# Tuning a minibinder against a DUF4276 family protein

The target is a DUF4276 family protein from Bacteroidetes/Chlorobi group bacterium ChocPot_Mid: MINKLYIFVEGNDDELFFKTIVIPILREKYSDIEIIQYAQMKKEKVELFILSINTLRFDYILLADIDFFKSVKQKKKYLETRFNNLNPELIYIVIREIESWYFAGISDEQSREFGIKPMKNTNDLVKEEFNLLYHKKFKSRIDFMLELLKDYSIKSAMQKNDSFAFFARNFLFE

The starting binder is a 64-residue helical miniprotein: MLSARSYDDERASILAEARKVLRLLQAFSRDGDDDDYDRYDDPLFARFLAFFRQYARFLEHFLR

The target site centers on a helical stretch, where hydrophobic Leu48, Phe49, Leu51, Ile53 and Leu56 mix with Lys45, Ser52 and Thr55. Strands contribute Lys4, Tyr6, Glu34, Ile35 and Ile36, and loops add Met1, Ile2, Lys42, Arg57 and Phe58.

Every structure and outcome here is computed, with no binding measured. Each design makes one or more swaps in the baseline, the best binder so far.

## Design 1: L24F/D33E

Predicted affinity after L24F/D33E stands below that of the starting binder. The swaps put an aromatic ring on helix 1 and lengthen an acidic loop residue. Neither binder can be placed reliably on the target, so contacts offer no explanation. The start remains the baseline.

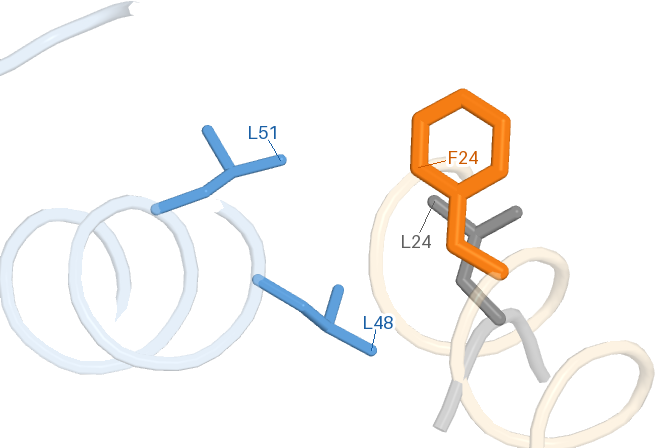
L24F near target Leu48 and Leu51, with the old side chain gray, the new one orange and target residues blue. The close-ups each come from a single predicted structure, whose polar contacts are dashed; the text goes by what most predictions agree on, which may be fewer bonds.

## Design 2: L2M

Under L2M, the interface is predicted to become stronger. The binder now adopts a definite pose, yet its Met2, in a loop, makes no lasting contact with the target, leaving the gain unexplained. L2M joins the baseline.

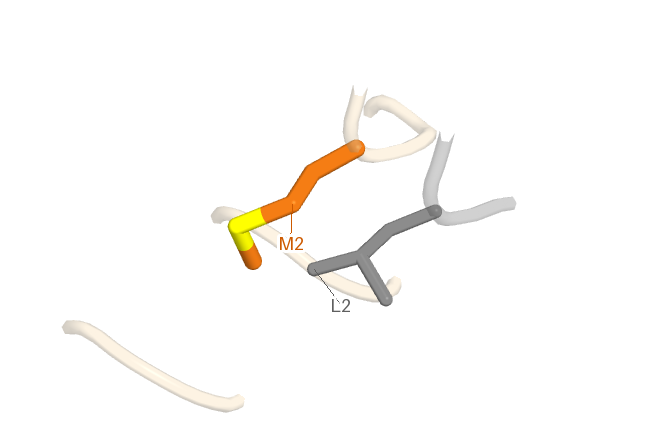
L2M, with the old binder laid onto the new pose and no target residue close enough to draw.

## Design 3: F28I

Taken on its own, F28I appears to disfavor binding in the model. Binder Phe28, on helix 1, rests against target Leu48; with isoleucine, the pose becomes uncertain. A smaller, branched side chain may be a poor substitute for the flat ring. Phe28 stays.

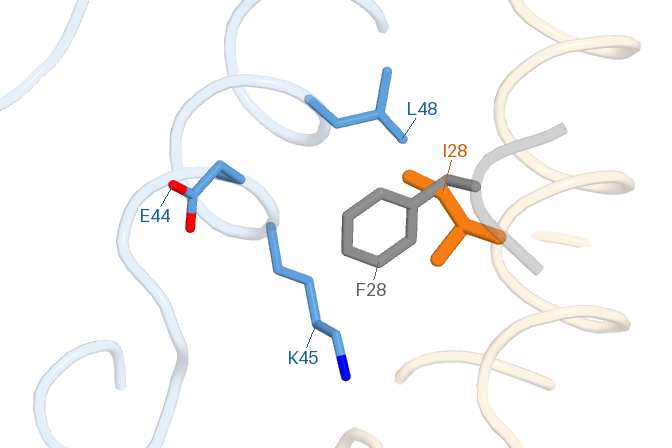
F28I beside target Glu44, Lys45 and Leu48.

## Design 4: I14F/R47F

Predicted affinity after I14F/R47F falls far below the baseline's. Binder Ile14 on helix 1 packs against target Arg57, while binder Arg47 on helix 3 forms a salt bridge with target Glu34. The variant has no reliable pose. Added bulk or the lost charge pair could be responsible, and both swaps are dropped.

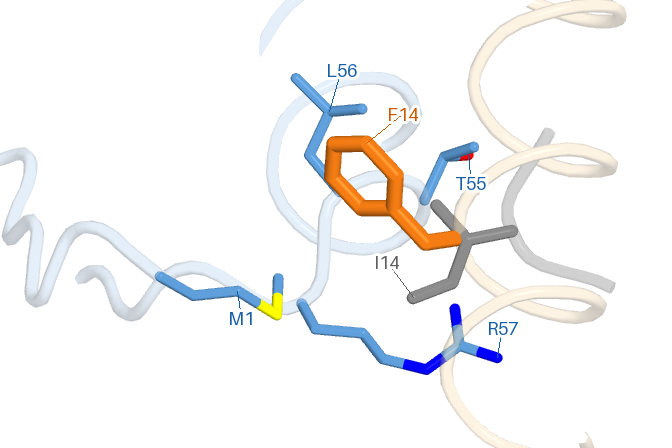
I14F laid onto the earlier pose, with target Met1, Thr55, Leu56 and Arg57.

## Design 5: L44G

With L44G, the modelled interface grows stronger. Binder Leu44, on helix 3, lies against target Ile36 and Phe49, whereas glycine only grazes target Glu34 and Ile36.

The binder also shifts. Its Leu24 takes over target Leu51 and Ser52 from its Val21, its Lys20 meets target Thr55, and its Ile14 leaves target Arg57. The benefit may come from this reseating. L44G is carried forward.

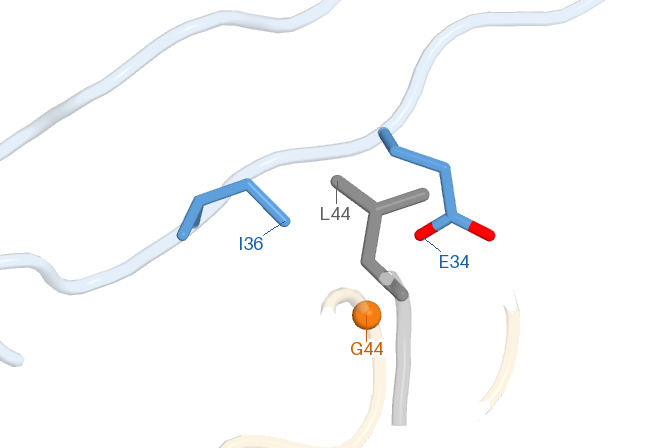
L44G near target Glu34 and Ile36, with the old binder laid onto the new pose.

## Design 6: L24R/F28L

As a pair, L24R/F28L is predicted to disfavor binding strongly. On helix 1, binder Leu24 covers target Leu51, Ser52 and Thr55, and binder Phe28 covers target Leu48 and Phe49. No dependable pose survives the swaps, perhaps because a charge enters a greasy patch, a ring disappears, or both. The baseline holds.

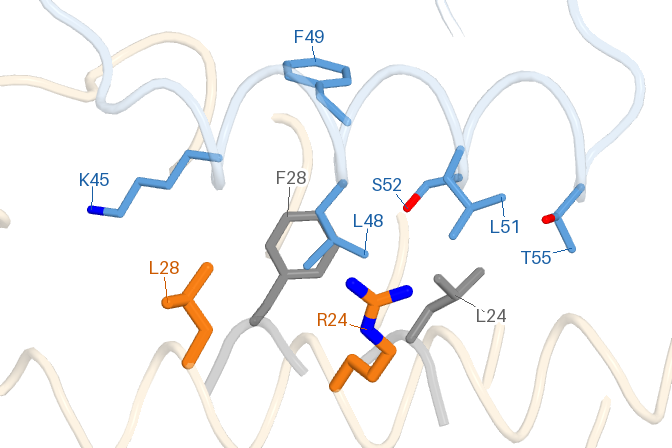
L24R/F28L with target Lys45, Leu48, Phe49, Leu51, Ser52 and Thr55.

## Design 7: K20Q/F48I/F51E/F52W

Computed affinity after K20Q/F48I/F51E/F52W sits far below that of the baseline. Binder Lys20 touches target Thr55, while the helix 3 phenylalanines spread over target Tyr6, Phe49, Ser52, Leu56 and Phe58. The variant cannot be placed with confidence and is discarded. Disrupted aromatic packing is a likely cause, though no swap is isolated.

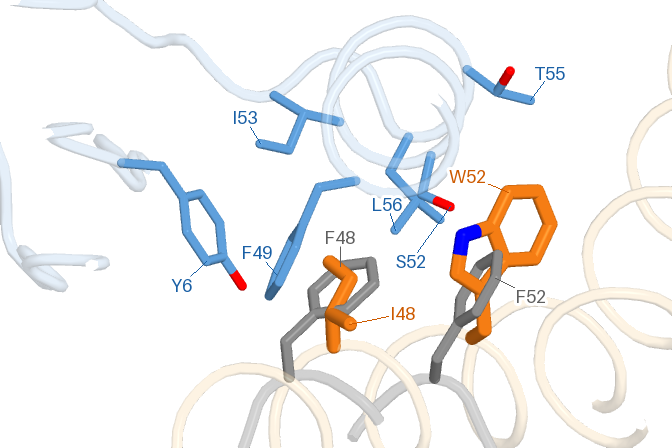
F48I and F52W with target Tyr6, Phe49, Ser52, Ile53, Thr55 and Leu56.

## Design 8: D31E/D38N

Under D31E/D38N, the interface is expected to stay about as strong. Binder Asp31, on helix 1, sits near the like-charged target Glu44. The longer glutamate bridges to target Lys42 and packs against target Glu44 and Leu48, but the repulsion remains, possibly limiting any benefit. Binder position 38, on helix 2, has no regular partner either way. Neither swap is kept.

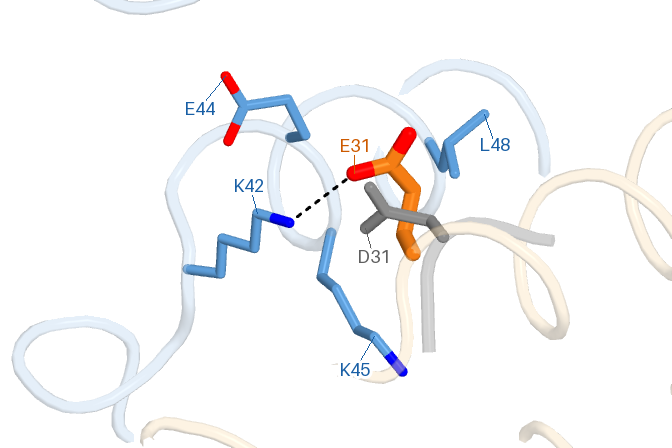
D31E among target Lys42, Glu44, Lys45 and Leu48.

## Design 9: L59I

By itself, L59I appears to weaken predicted binding sharply. Binder Leu59, on helix 3, has no persistent target contact, so contacts cannot explain why the pose becomes uncertain. Isoleucine branches close to the backbone and may suit the helix less well. Leu59 stays.

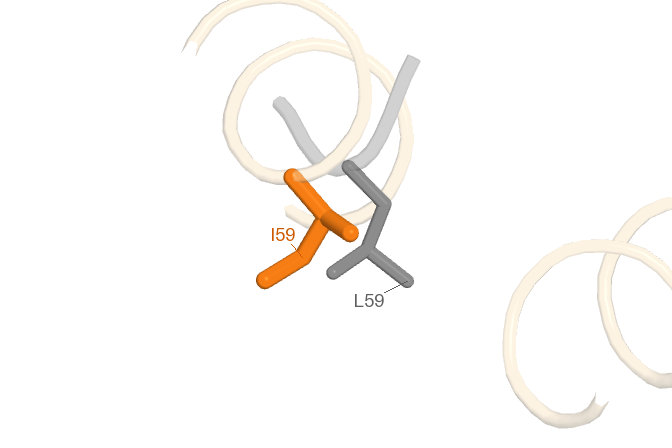
L59I, with no target residue close enough to draw.

## Design 10: G44M/Y55Q

Predicted affinity after G44M/Y55Q stands above the baseline's. On helix 3, binder Met44 brushes target Glu34 and Ile36 as glycine does, and also lightly reaches target Ile35 and Phe49. Binder Gln55 keeps tyrosine's contact with target Leu56.

The pose shifts again: binder Ile14 regains target Arg57, binder Val21 reclaims target Leu51 and Ser52 from binder Leu24, and binder Lys20 leaves target Thr55. Both swaps are kept, with neither credited alone.

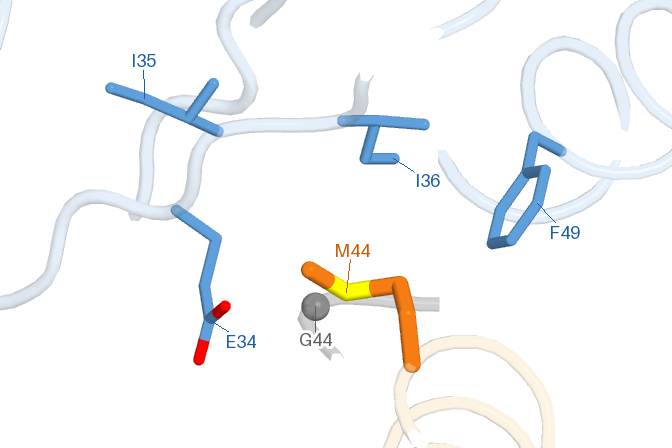
G44M with target Glu34, Ile35, Ile36 and Phe49.

## Design 11: I14V/L24K/F45I/R47Y

Under I14V/L24K/F45I/R47Y, the modelled interface becomes much weaker. Binder Leu24 only skims target Leu48 and Leu51, but the others are engaged: binder Ile14 with target Arg57, binder Phe45 with target Lys45 and Phe49, and binder Arg47 with target Glu34. Reduced packing or the missing salt bridge may explain why no clear pose remains. The baseline is unchanged.

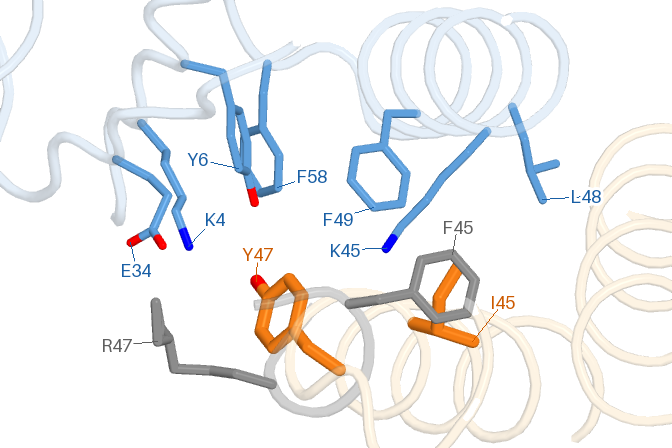
F45I and R47Y with target Lys4, Tyr6, Glu34, Lys45, Leu48, Phe49 and Phe58.

## Design 12: F28I

Alone on this baseline, F28I is predicted to disfavor binding heavily. Isoleucine touches target Lys45 and Leu48 just as the ring does, and binder Met44 even settles onto target Ile36. The contacts do not account for the drop, though the ring's broader surface may matter. Phe28 is retained.

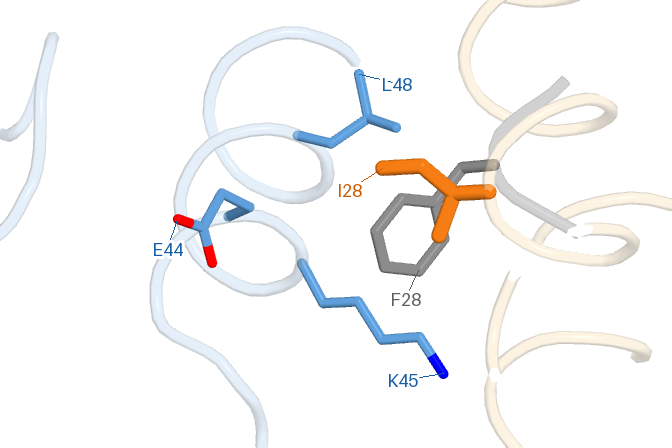
F28I near target Glu44, Lys45 and Leu48.

## Design 13: R11L

Computed affinity after R11L rises above that of the baseline. Neither side chain at this helix 1 position holds a target contact, but binder Met44 now packs against target Ile36. The effect is probably indirect, perhaps through the binder's own fold. R11L is carried forward.

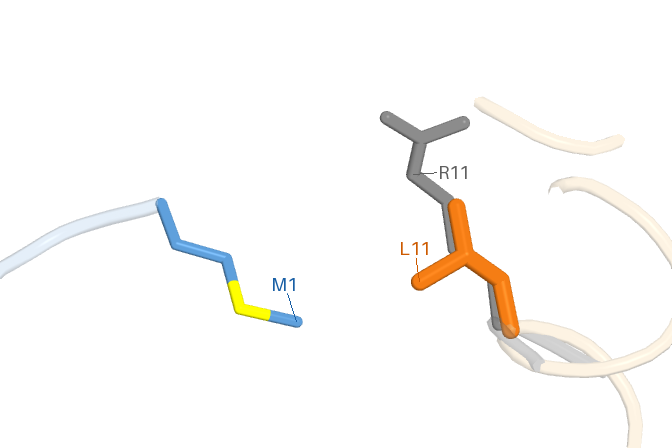
R11L with target Met1.

## Design 14: F28I

With F28I added after R11L, the predicted interface becomes far weaker. Binder Phe28 spans target Lys45 and Leu48, while isoleucine keeps only the latter. Binder Leu24 gains packing on target Leu48, evidently without compensating. This again suggests a preference for the ring, which stays.

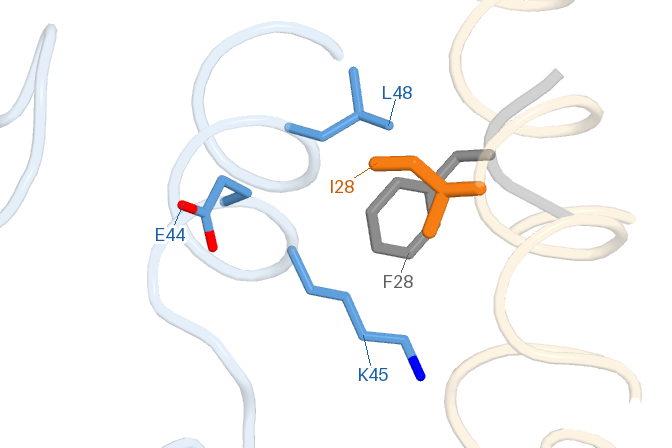
F28I alongside target Glu44, Lys45 and Leu48.

## Design 15: E17D/F48W

Taken together, E17D/F48W appears to disfavor modelled binding greatly. Binder Glu17, on helix 1, hardly reaches target Thr55, whereas binder Phe48 nestles among target Tyr6, Phe49, Ser52 and Ile53. The variant lacks a trustworthy pose and is dropped. Tryptophan may be too large here, although aspartate could also destabilize helix 1.

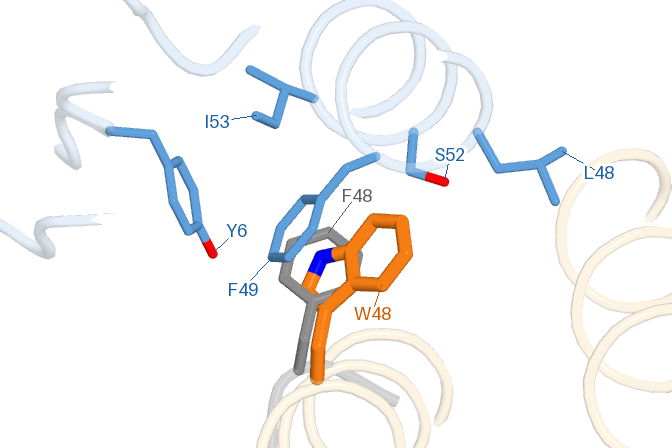
F48W with target Tyr6, Leu48, Phe49, Ser52 and Ile53.

## Design 16: A4P/D33H/R39D/F45V

Expected affinity after A4P/D33H/R39D/F45V lies far below the baseline's. Binder Asp33 forms a salt bridge with target Lys42, and binder Phe45 leans on target Lys45 and Phe49; binder Ala4 and Arg39 have no stable target partners. The pose becomes unresolved, possibly through those lost interactions or proline disturbing helix 1. None of the swaps is kept.

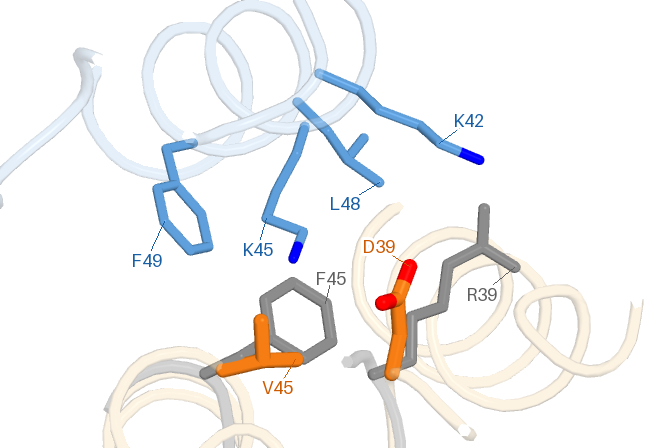
F45V and R39D with target Lys42, Lys45, Leu48 and Phe49.

## Design 17: F52T

Under F52T, the interface is predicted to become much weaker. Binder Phe52, on helix 3, lies across target Ser52 and Leu56, and with threonine no convincing pose emerges. The small, polar side chain probably cannot cover that surface. Phe52 remains.

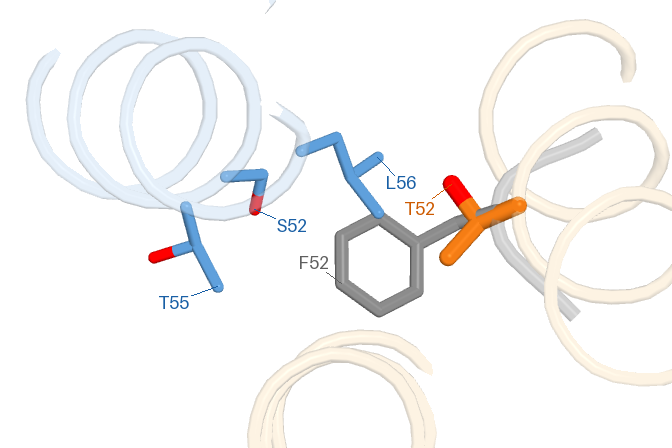
F52T with target Ser52, Thr55 and Leu56.

## Design 18: S6E/D8R/D38S/A56V

As a set, S6E/D8R/D38S/A56V appears to favor binding in the model. Binder Asp38 has a salt bridge to target Lys45 in this baseline, which serine gives up. Binder positions 6 and 8 on helix 1, and 56 on helix 3, make no sustained target contact before or after. Contacts leave the gain unexplained, and all four swaps are kept.

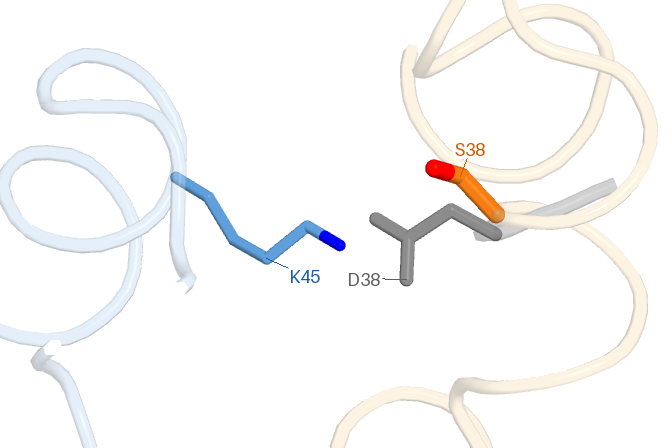
D38S beside target Lys45.

## Design 19: V21A/F28H/F45I/F48Y

Predicted affinity after V21A/F28H/F45I/F48Y stands far below that of the baseline. Binder Val21 meets target Leu51, Ser52 and Thr55, and the three phenylalanines cover target Tyr6, Lys45, Leu48, Phe49, Ser52 and Ile53. Each replacement is smaller or more polar, which together may explain why the variant finds no settled pose. The baseline stays.

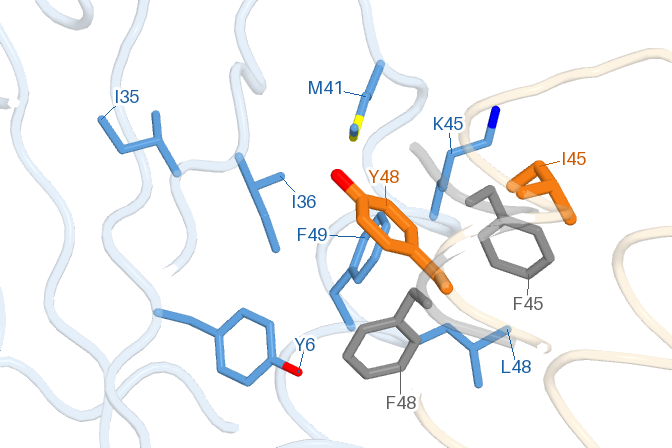
F48Y and F45I laid onto the earlier pose, with target Tyr6, Ile35, Ile36, Met41, Lys45, Leu48 and Phe49.

## What this target wants

Design 18 is the best overall, with predicted binding far better than the start's. It carries L2M/S6E/D8R/R11L/D38S/L44M/Y55Q/A56V.

Its sequence is: MMSAREYRDELASILAEARKVLRLLQAFSRDGDDDDYSRYDDPMFARFLAFFRQQVRFLEHFLR

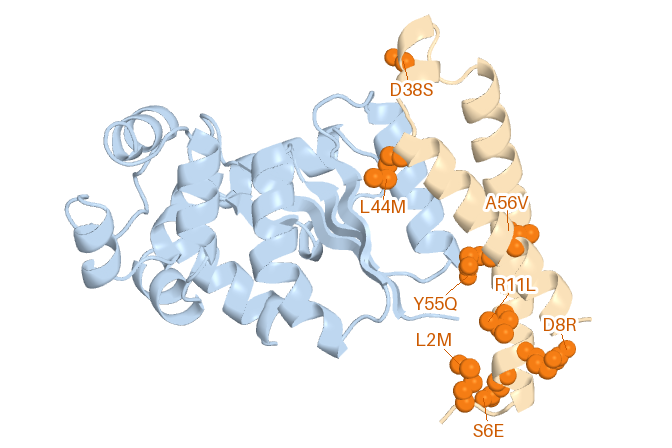
The final complex, with the target pale blue, the binder pale orange and side chains that differ from the start as orange spheres.

The predictions favor a phenylalanine-rich face on binder helices 1 and 3. Single swaps make the clearest case for binder Phe28, on target Lys45 and Leu48, and binder Phe52, on target Ser52 and Leu56. Binder Phe45 and Phe48 both meet target Phe49, and binder Phe51 covers target Ile2, Lys4 and Phe58. These rings also look worth keeping, though they change only alongside other swaps.

Around them, the favored design uses aliphatic side chains: binder Ile14 on target Arg57, binder Val21 and Leu25 along the target helix, and binder Met44 on target Glu34 and Ile36. Polar binder Gln55 is accommodated against target Leu56. Complementary charges complete the interface, pairing binder Asp42 with target Lys45 and binder Arg47 with target Glu34.

The predictions argue against shrinking the binder's phenylalanines and, less directly, against enlarging them, making them polar, putting a positive charge at its position 24 or removing its Arg47. Binder positions outside the interface matter too: the model prefers methionine at 2 and leucine at 11 and 59.